Designing a minibinder against a DUF2384 domain-containing protein from Marinobacter

The target is a DUF2384 domain-containing protein from Marinobacter, and the sequence used may be one domain of it.

Target sequence: MNHAPGETTIEQHRAGLKAAIRILQAWGIEGPDQARILNIDQALVDAPETIDTTAQSQLTKISYLLNIHASLKELFQNPENHSGFMMSINQNPPYYGQRPLDFVLTGKLEAIKEVFESLELLKYGQ

Starting binder sequence: SRSERLEELAKEILELIKDEDDDDDDDDEDTREDEVQAVMSLMAPARGKFSGKPSSKKFSRFYYFLNDLDDDGNALRFRDRDEDDFR

Co-folded model of the target and the binder:
Amino acid sequence: MNHAPGETTIEQHRAGLKAAIRILQAWGIEGPDQARILNIDQALVDAPETIDTTAQSQLTKISYLLNIHASLKELFQNPENHSGFMMSINQNPPYYGQRPLDFVLTGKLEAIKEVFESLELLKYGQ
Amino acid sequence: SRSERLEELAKEILELIKDEDDDDDDDDEDTREDEVQAVMSLMAPARGKFSGKPSSKKFSRFYYFLNDLDDDGNALRFRDRDEDDFR
């Protein structure tokens, strides 16, 4: 029973996109920025189940956003601290006085990846 | 056990999206399992990038209360909910 990592159906893409939108909303990111970050049309923000194509770069961003949310849940039991972590000025690397949300707001995969990796390092004691 | 942890995380993601657009929040067993696998497949690639196994000891010595800064200007002061949720 072999699963090819990275192979994703359109139904998987739709589920992930819907979750990513909800996660961005929970962090206080508005629809236009959600569309920009996810590289989708605004109409898809309102109706993610209607996406009919897949793009690997989009799936990669979705993957990191889902994983950031999951790592926040693992690190902090209080839900207010999930969005609060993202919205609060963070003096620790890699943020150095910026918000983790600011990294996501750049829309750049590398910045979003840094947020996830920093959370994983915190989670595993690095 | 990594697969089991990933499955748990995927189930939490599904809880996030479950009740917003579904009038029928009751998914049958096959649909639910397919959704869990879908989310797991989406999450796995990012986690595979830590295949070198990070040090597993302690995470941050510091966390910060939301909307509060210490004298050094550190914004993160989170702990489990019993200690930091409300002062």

Every structure, contact and effect on binding described here is computed by a structural model; the effects are likely, but none has been measured.

Step 1. The starting design is the first parent, and two changes are made to it: arginine 5 to glutamine and phenylalanine 59 to methionine. Predicted verdict: neutral, so the parent stays. Arg5, in the binder's helix 1, forms a salt bridge with the target's Glu74; Gln5 keeps only a hydrogen bond to it. Phe59, in helix 3, packs against the target's Leu75 and Leu122, whereas Met59 meets Phe76 instead. Glutamine has no charge to offer Glu74, but one polar contact survives, and that may be enough here.

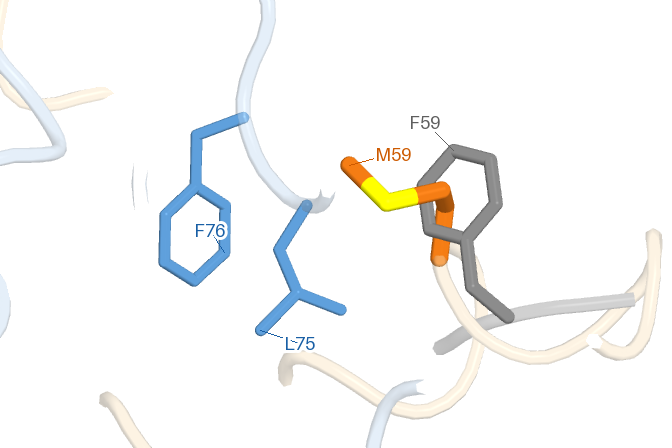
Close-up of phenylalanine 59 to methionine near the target's Leu75 and Phe76, with the old side chain in gray, the new one in orange and the target's residues in blue. These views use one predicted model apiece and draw its polar contacts as dashes; the discussion ignores those that don't recur across predictions.

Step 2. Next come alanine 46 to leucine and arginine 81 to glycine. The model expects this binder to hold the target about as strongly as the parent, which is kept. Ala46 sits in helix 2 against the target's Tyr64. Leu46 is bulkier and also reaches Ser63, Asn67 and Phe116. Position 81, in a loop, makes only glancing contact either way. Elsewhere, Leu16 loses its packing on Arg22 and Arg47 its packing on Asn67, which may offset what the leucine adds.

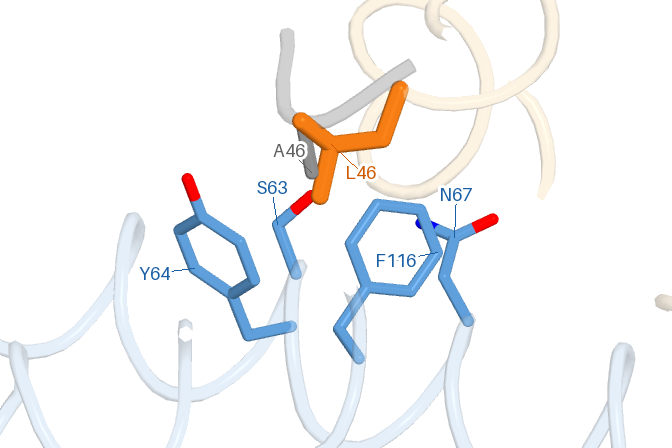
Close-up of alanine 46 to leucine, with the target's Ser63, Tyr64, Asn67 and Phe116.

Step 3. Leucine 14 to valine and leucine 16 to phenylalanine are made together in helix 1. With both in the sequence, predicted affinity is higher, and this variant becomes the parent. Leu16 packs on the target's Arg22 and Ile23; Phe16 keeps both and adds His69. Position 14 has no steady contact with the target before or after. The larger aromatic side chain at 16 probably helps by covering more of the surface, though valine 14 was not tested separately.

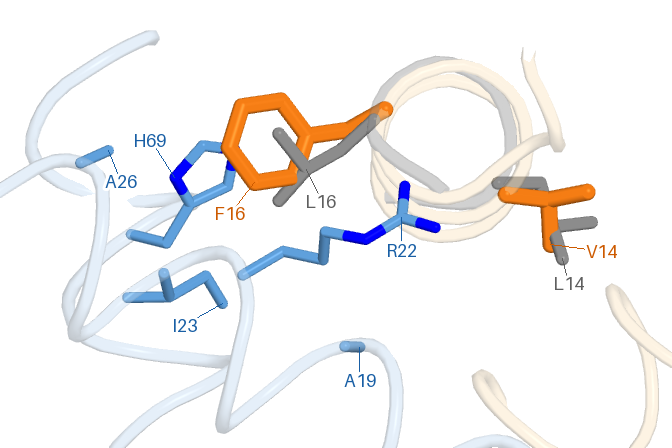
Close-up of leucine 16 to phenylalanine and leucine 14 to valine, with the target's Ala19, Arg22, Ile23, Ala26 and His69.

Step 4. Three changes follow: alanine 38 to proline, phenylalanine 65 to asparagine and phenylalanine 78 to methionine. Predicted affinity turns out far lower, and the parent is retained. In the parent, Ala38 in helix 2 packs on the target's Gln12, and Phe65 in helix 3 packs on Phe76; Phe78, in a loop, has no lasting contact. The model cannot place the variant reliably, so there are no new contacts to compare. Proline fits poorly within a helix, which may contribute, but the three changes cannot be separated.

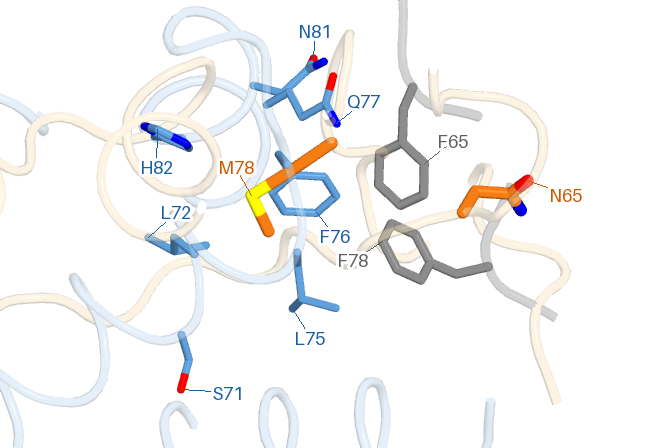
Close-up of phenylalanine 65 to asparagine and phenylalanine 78 to methionine, with the target's Ser71, Leu72, Leu75, Phe76, Gln77, Asn81 and His82.

Step 5. Arginine 61 to glycine and arginine 77 to lysine are scored as a pair. Predicted verdict: neutral, and the parent does not change. Neither arginine, one in helix 3 and one in a loop, has a steady target contact. Afterwards, the backbone of Gly61 hydrogen-bonds to the target's Asn78, and the side chain of Lys77 to the backbone of Gln126. Lys49 also gains a salt bridge with Glu117, while Leu66 loses a backbone hydrogen bond to Asn81. These gains and losses may roughly cancel.

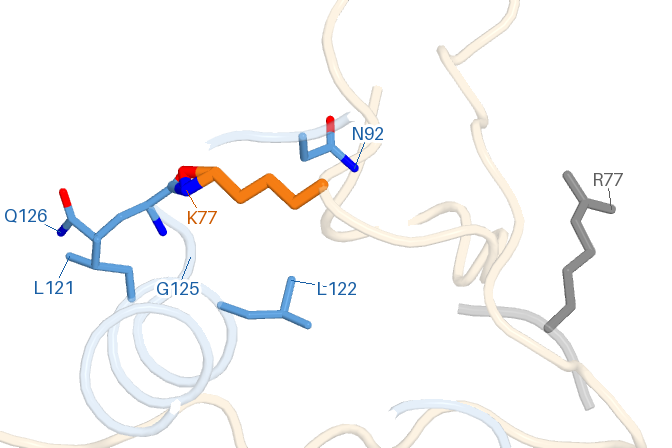
Close-up of arginine 77 to lysine, with the target's Asn92, Leu121, Leu122, Gly125 and Gln126.

Step 6. Isoleucine 17 to phenylalanine is paired with aspartate 70 to leucine. The resulting binder is predicted to bind far more weakly than the parent, which remains in place. Ile17, in helix 1, packs on the target's Lys18, Ala19 and Arg22, and its backbone hydrogen-bonds to Arg22. Asp70, in helix 3, only grazes Gln77. No dependable pose emerges for the variant. Phenylalanine may be too bulky for the space beside Ala19, but the leucine at 70 came with it and could share the blame.

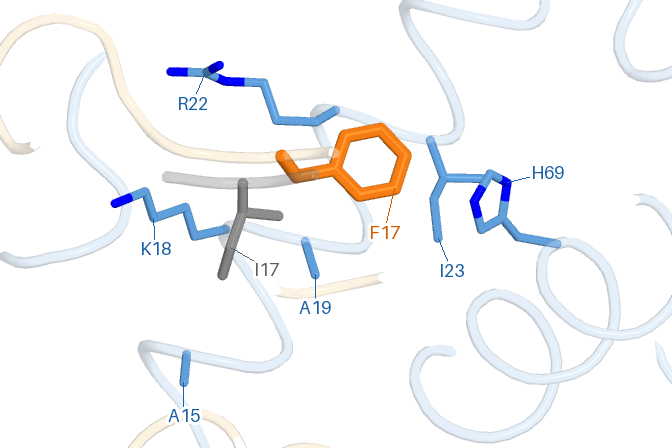
Close-up of isoleucine 17 to phenylalanine, with the target's Ala15, Lys18, Ala19, Arg22, Ile23 and His69.

Step 7. Arginine 47 to threonine, phenylalanine 65 to tyrosine and aspartate 71 to asparagine are introduced together. Predicted affinity is essentially unchanged, so the parent carries on. Arg47, in helix 2, bonds to the target's Asn67 and forms a salt bridge with Glu74, but it also lies near the like-charged Lys123. Thr47 gives up all of this for a slight touch on Phe116. In helix 3, Tyr65 loses the packing on Phe76, and Asn71 the faint contact with Gln77. Relief from the repulsion near Lys123 may help balance the lost bonds.

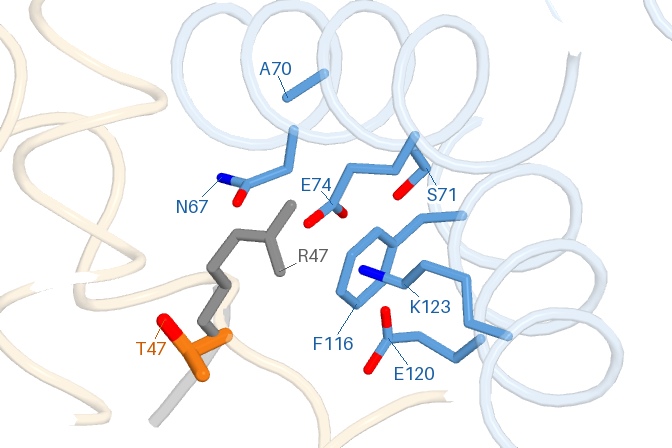
Close-up of arginine 47 to threonine, with the target's Asn67, Ala70, Ser71, Glu74, Phe116, Glu120 and Lys123.

Step 8. In helix 2, alanine 38 becomes serine and proline 45 becomes isoleucine. Binding affinity following the pair is predicted to be higher, and the variant becomes the new parent. Ser38 packs on the target's Gln12 just as Ala38 did. Pro45 makes only a light contact with Ser63, while Ile45 packs firmly on it. The backbones of Met43 and Ala46 now hydrogen-bond to Ser63 as well. Replacing a proline inside a helix may let this stretch settle better, though the two changes were not separated.

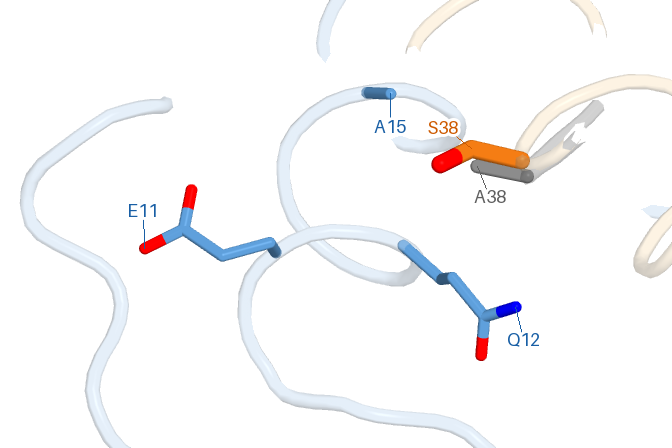
Close-up of alanine 38 to serine, with the target's Glu11, Gln12 and Ala15.

Step 9. Isoleucine 17 to valine and phenylalanine 59 to leucine come next. Predicted verdict: a gain, and this design takes over as the parent. Val17, in helix 1, still packs on the target's Lys18 and Ala19, now packs on Arg22 too, and keeps its backbone hydrogen bond to Arg22. Phe59, in helix 3, had no steady contact in this parent; Leu59 packs on Leu121 and Gly125. The added apolar contact at 59 may help, but the pair can't be credited separately.

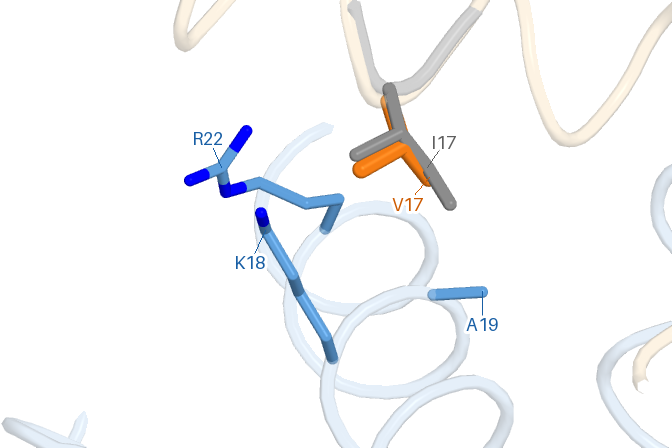
Close-up of isoleucine 17 to valine, with the target's Lys18, Ala19 and Arg22.

Step 10. This variant combines isoleucine 13 to leucine, leucine 42 to tyrosine and phenylalanine 65 to tyrosine. It is predicted to bind far more weakly than the parent, which is kept. Yet its contacts look richer. Leu13, in helix 1, keeps Leu66 and His69 and adds Ala19 and Ile23. Tyr42, in helix 2, spreads over Gln12, Leu66 and several new neighbors, with a hydrogen bond to His13. Position 65 touches nothing steadily either way. Leu59 loses Leu121, but the contacts do not account for so large a drop.

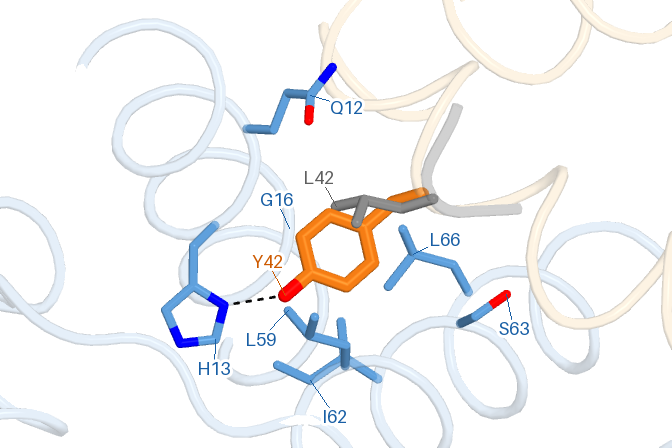
Close-up of leucine 42 to tyrosine, with the target's Gln12, His13, Gly16, Leu59, Ile62, Ser63 and Leu66.

Step 11. Two helix 3 residues change: tyrosine 64 to glycine and asparagine 67 to glutamate. With both in the sequence, affinity is expected to stay about the same, and so does the parent. Tyr64 has no steady target contact, and neither does Gly64. Asn67 packs on and hydrogen-bonds to the target's Asn90, and Glu67 loses both. Tyr63 gains packing on Gly125. The Asn90 contact probably contributes little.

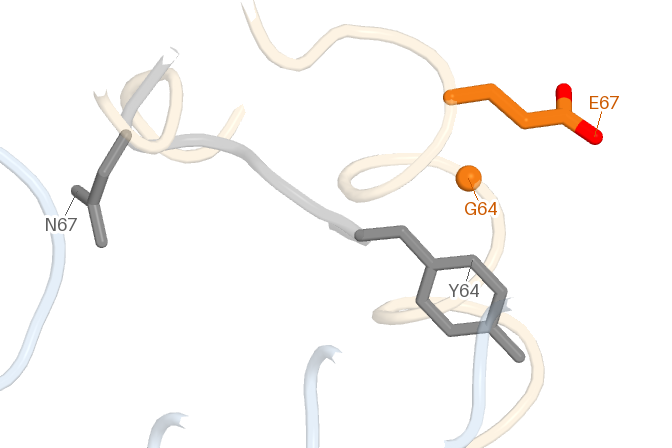
Close-up of asparagine 67 to glutamate and tyrosine 64 to glycine, with no target residue close enough to be drawn.

Step 12. Glutamate 20 to glutamine, aspartate 34 to alanine and valine 39 to isoleucine are tried together. Predicted affinity turns out higher, and the variant becomes the parent. Gln20, in helix 1, packs on the target's Arg22 as Glu20 did. Position 34, in helix 2, has no steady contact before or after. Val39, also in helix 2, only brushes Leu66, whereas Ile39 packs on both Ala15 and Leu66. That extra apolar packing is the likeliest contributor, though the other two changes may matter.

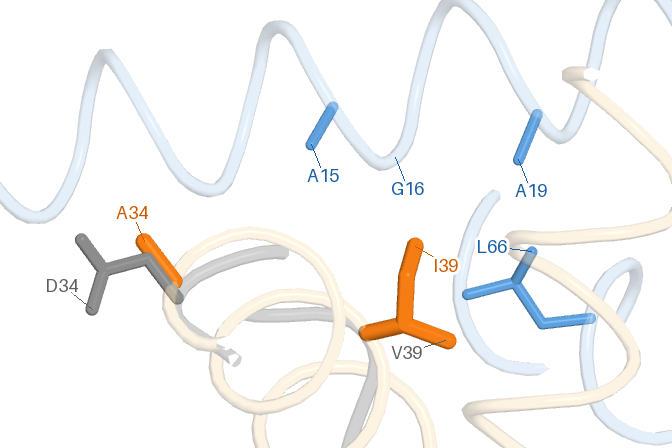
Close-up of valine 39 to isoleucine and aspartate 34 to alanine, with the target's Ala15, Gly16, Ala19 and Leu66.

Step 13. The changes here are methionine 43 to glutamate, aspartate 71 to asparagine and leucine 76 to lysine. Predicted verdict: a large loss, and the parent stands. In helix 2, the backbone at 43 keeps its hydrogen bonds to the target's Ser63 and Asn67, but Glu43 loses Met43's packing on Leu66 and Asn67. Positions 71 and 76 have no steady contact in either design. A charged side chain facing apolar Leu66 is a plausible cause, though not an isolated one.

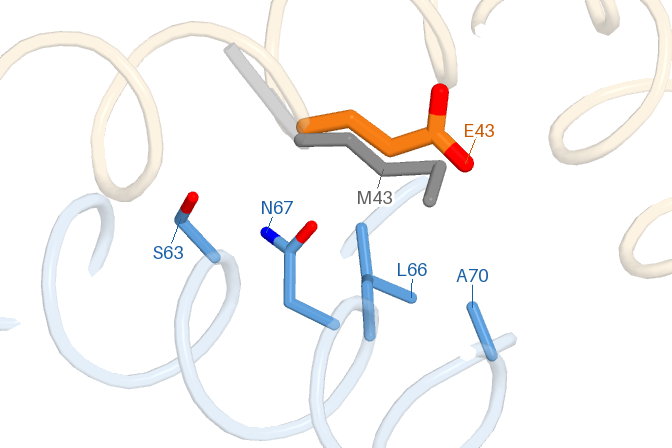
Close-up of methionine 43 to glutamate, with the target's Ser63, Leu66, Asn67 and Ala70.

Step 14. Valine 17 to leucine and phenylalanine 50 to valine are evaluated together. This binder is predicted to bind more weakly than the parent, which is retained. Leu17, in helix 1, keeps Ala19 and Arg22 but loses Lys18. Phe50, in helix 2, packs on the target's Phe116, Glu117, Glu120 and Leu121; Val50 holds only the first two. Ala46 also loses Phe116. The smaller side chain at 50 probably leaves surface uncovered, but leucine 17 may contribute.

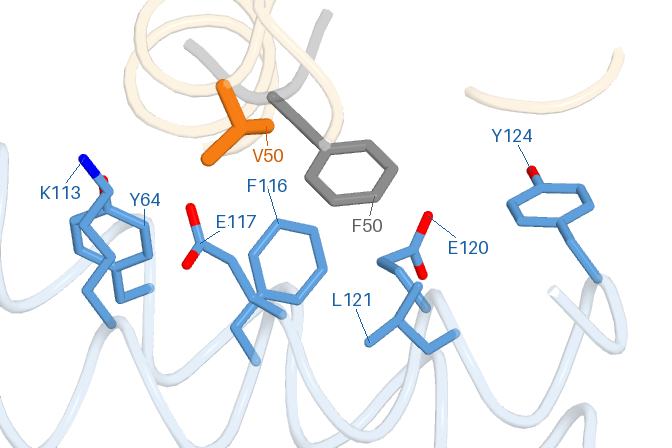
Close-up of phenylalanine 50 to valine, with the target's Tyr64, Lys113, Phe116, Glu117, Glu120, Leu121 and Tyr124.

Step 15. Glutamine 20 to isoleucine is joined by aspartate 30 to glutamate. Once both are in, predicted affinity is unchanged, and the parent remains. Gln20, in helix 1, packs on the target's Arg22, and so does Ile20. Position 30, in helix 2, has no steady contact, and its charge is the same after the change. Arg22 has a long side chain that can pack against either a polar or an apolar neighbor, which may be why the swap matters little.

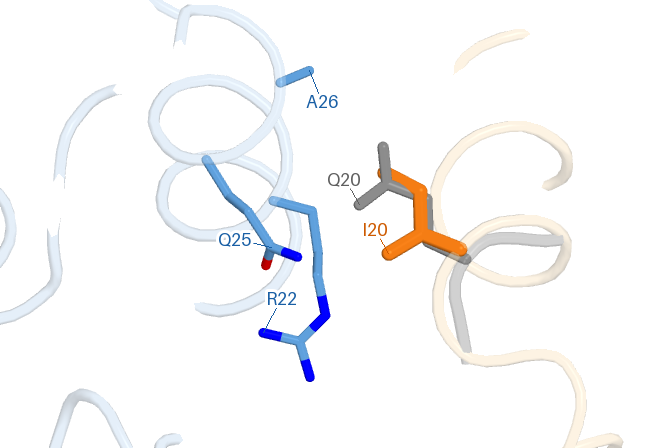
Close-up of glutamine 20 to isoleucine, with the target's Arg22, Gln25 and Ala26.

Step 16. In helix 1, isoleucine 13 becomes tryptophan and glutamine 20 becomes serine. Predicted affinity is far lower, so the parent is unchanged. Ile13 packs on the target's Leu66 and His69, and Gln20 on Arg22. The model finds no trustworthy pose for the variant, so its contacts can't be read. Tryptophan is much larger than isoleucine and may not fit at 13, but serine 20 was never tried without it.

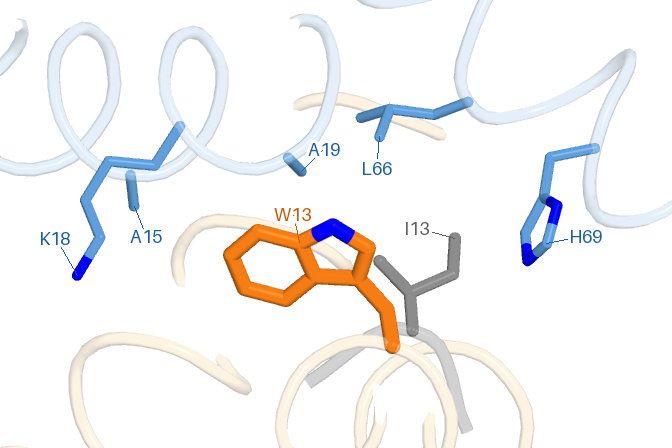
Close-up of isoleucine 13 to tryptophan, with the target's Ala15, Lys18, Ala19, Leu66 and His69.

Step 17. Tyrosine 63 to phenylalanine and tyrosine 64 to glycine are both in helix 3. The variant is predicted to associate as readily as the parent, which stays. Tyr63 brushes the target's Leu122, and Phe63 loses even that. Position 64 has no steady contact in either design. With so little contact at stake, a flat result is unsurprising.

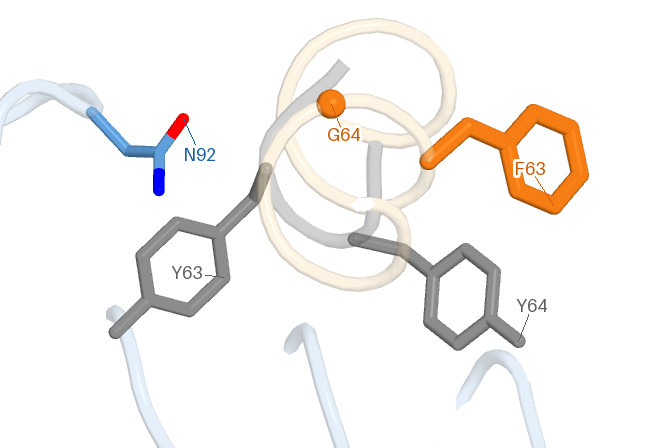
Close-up of tyrosine 63 to phenylalanine and tyrosine 64 to glycine, with the target's Asn92.

Step 18. Last come aspartate 21 to glutamate and leucine 76 to lysine. Predicted verdict: neutral, and the parent is kept. Asp21, at the end of helix 1, forms salt bridges with the target's Lys18 and Arg22, and Glu21 forms the same two. Position 76, in a loop, has no steady contact either way. Both acids carry the same negative charge, which probably explains why they are interchangeable here.

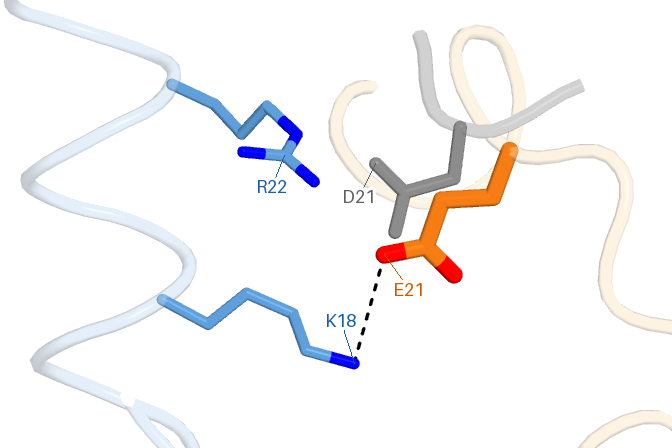
Close-up of aspartate 21 to glutamate, with the target's Lys18 and Arg22.

The best design overall is the parent formed at step 12, which is predicted to bind far more strongly than the starting design.

Final binder sequence: SRSERLEELAKEIVEFVKDQDDDDDDDDEDTREAEVQSIMSLMAIARGKFSGKPSSKKLSRFYYFLNDLDDDGNALRFRDRDEDDFR

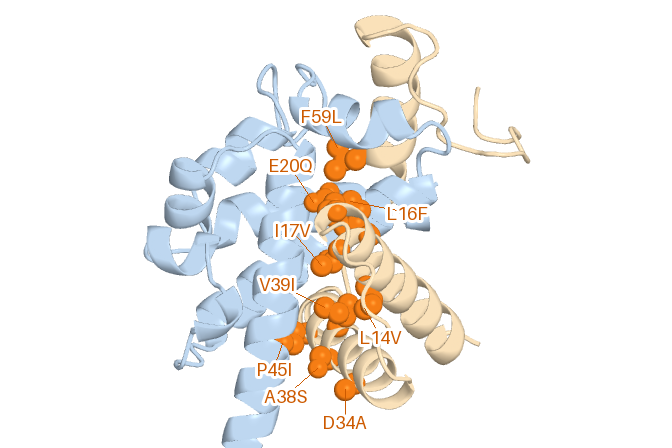
The whole final complex, with the target in pale blue, the binder in pale orange and the side chains that differ from the start as orange spheres.

What this target wants from a binder, as far as the predictions go, is two helices with apolar side chains along the contact and acids at the edge. In helix 1, they favor phenylalanine at 16, over Arg22, Ile23 and His69, and a compact aliphatic residue at 17, beside Ala19. Isoleucine suits 13, against Leu66 and His69; both variants with a different residue there fare far worse, though always alongside other changes. An acid at 21 answers Lys18 and Arg22, and either acid serves.

In helix 2, the predictions favor isoleucine at 39 and 45, leucine at 42, methionine at 43 and phenylalanine at 50, which together cover Leu66, Ser63 and the stretch from Phe116 to Leu121. Position 46 accepts alanine or leucine. Glutamate at 43 is best avoided: its two companion changes each appear in other variants that hold level, so it is the main suspect. Proline at 38 and phenylalanine at 17 are also poor bets, with less certainty. Position 20 tolerates glutamine or isoleucine, and losing the arginine at 5 or 47 appears to cost little. Much of helix 3, including 63, 64 and 67, seems free to vary, so effort is better spent on the first two helices.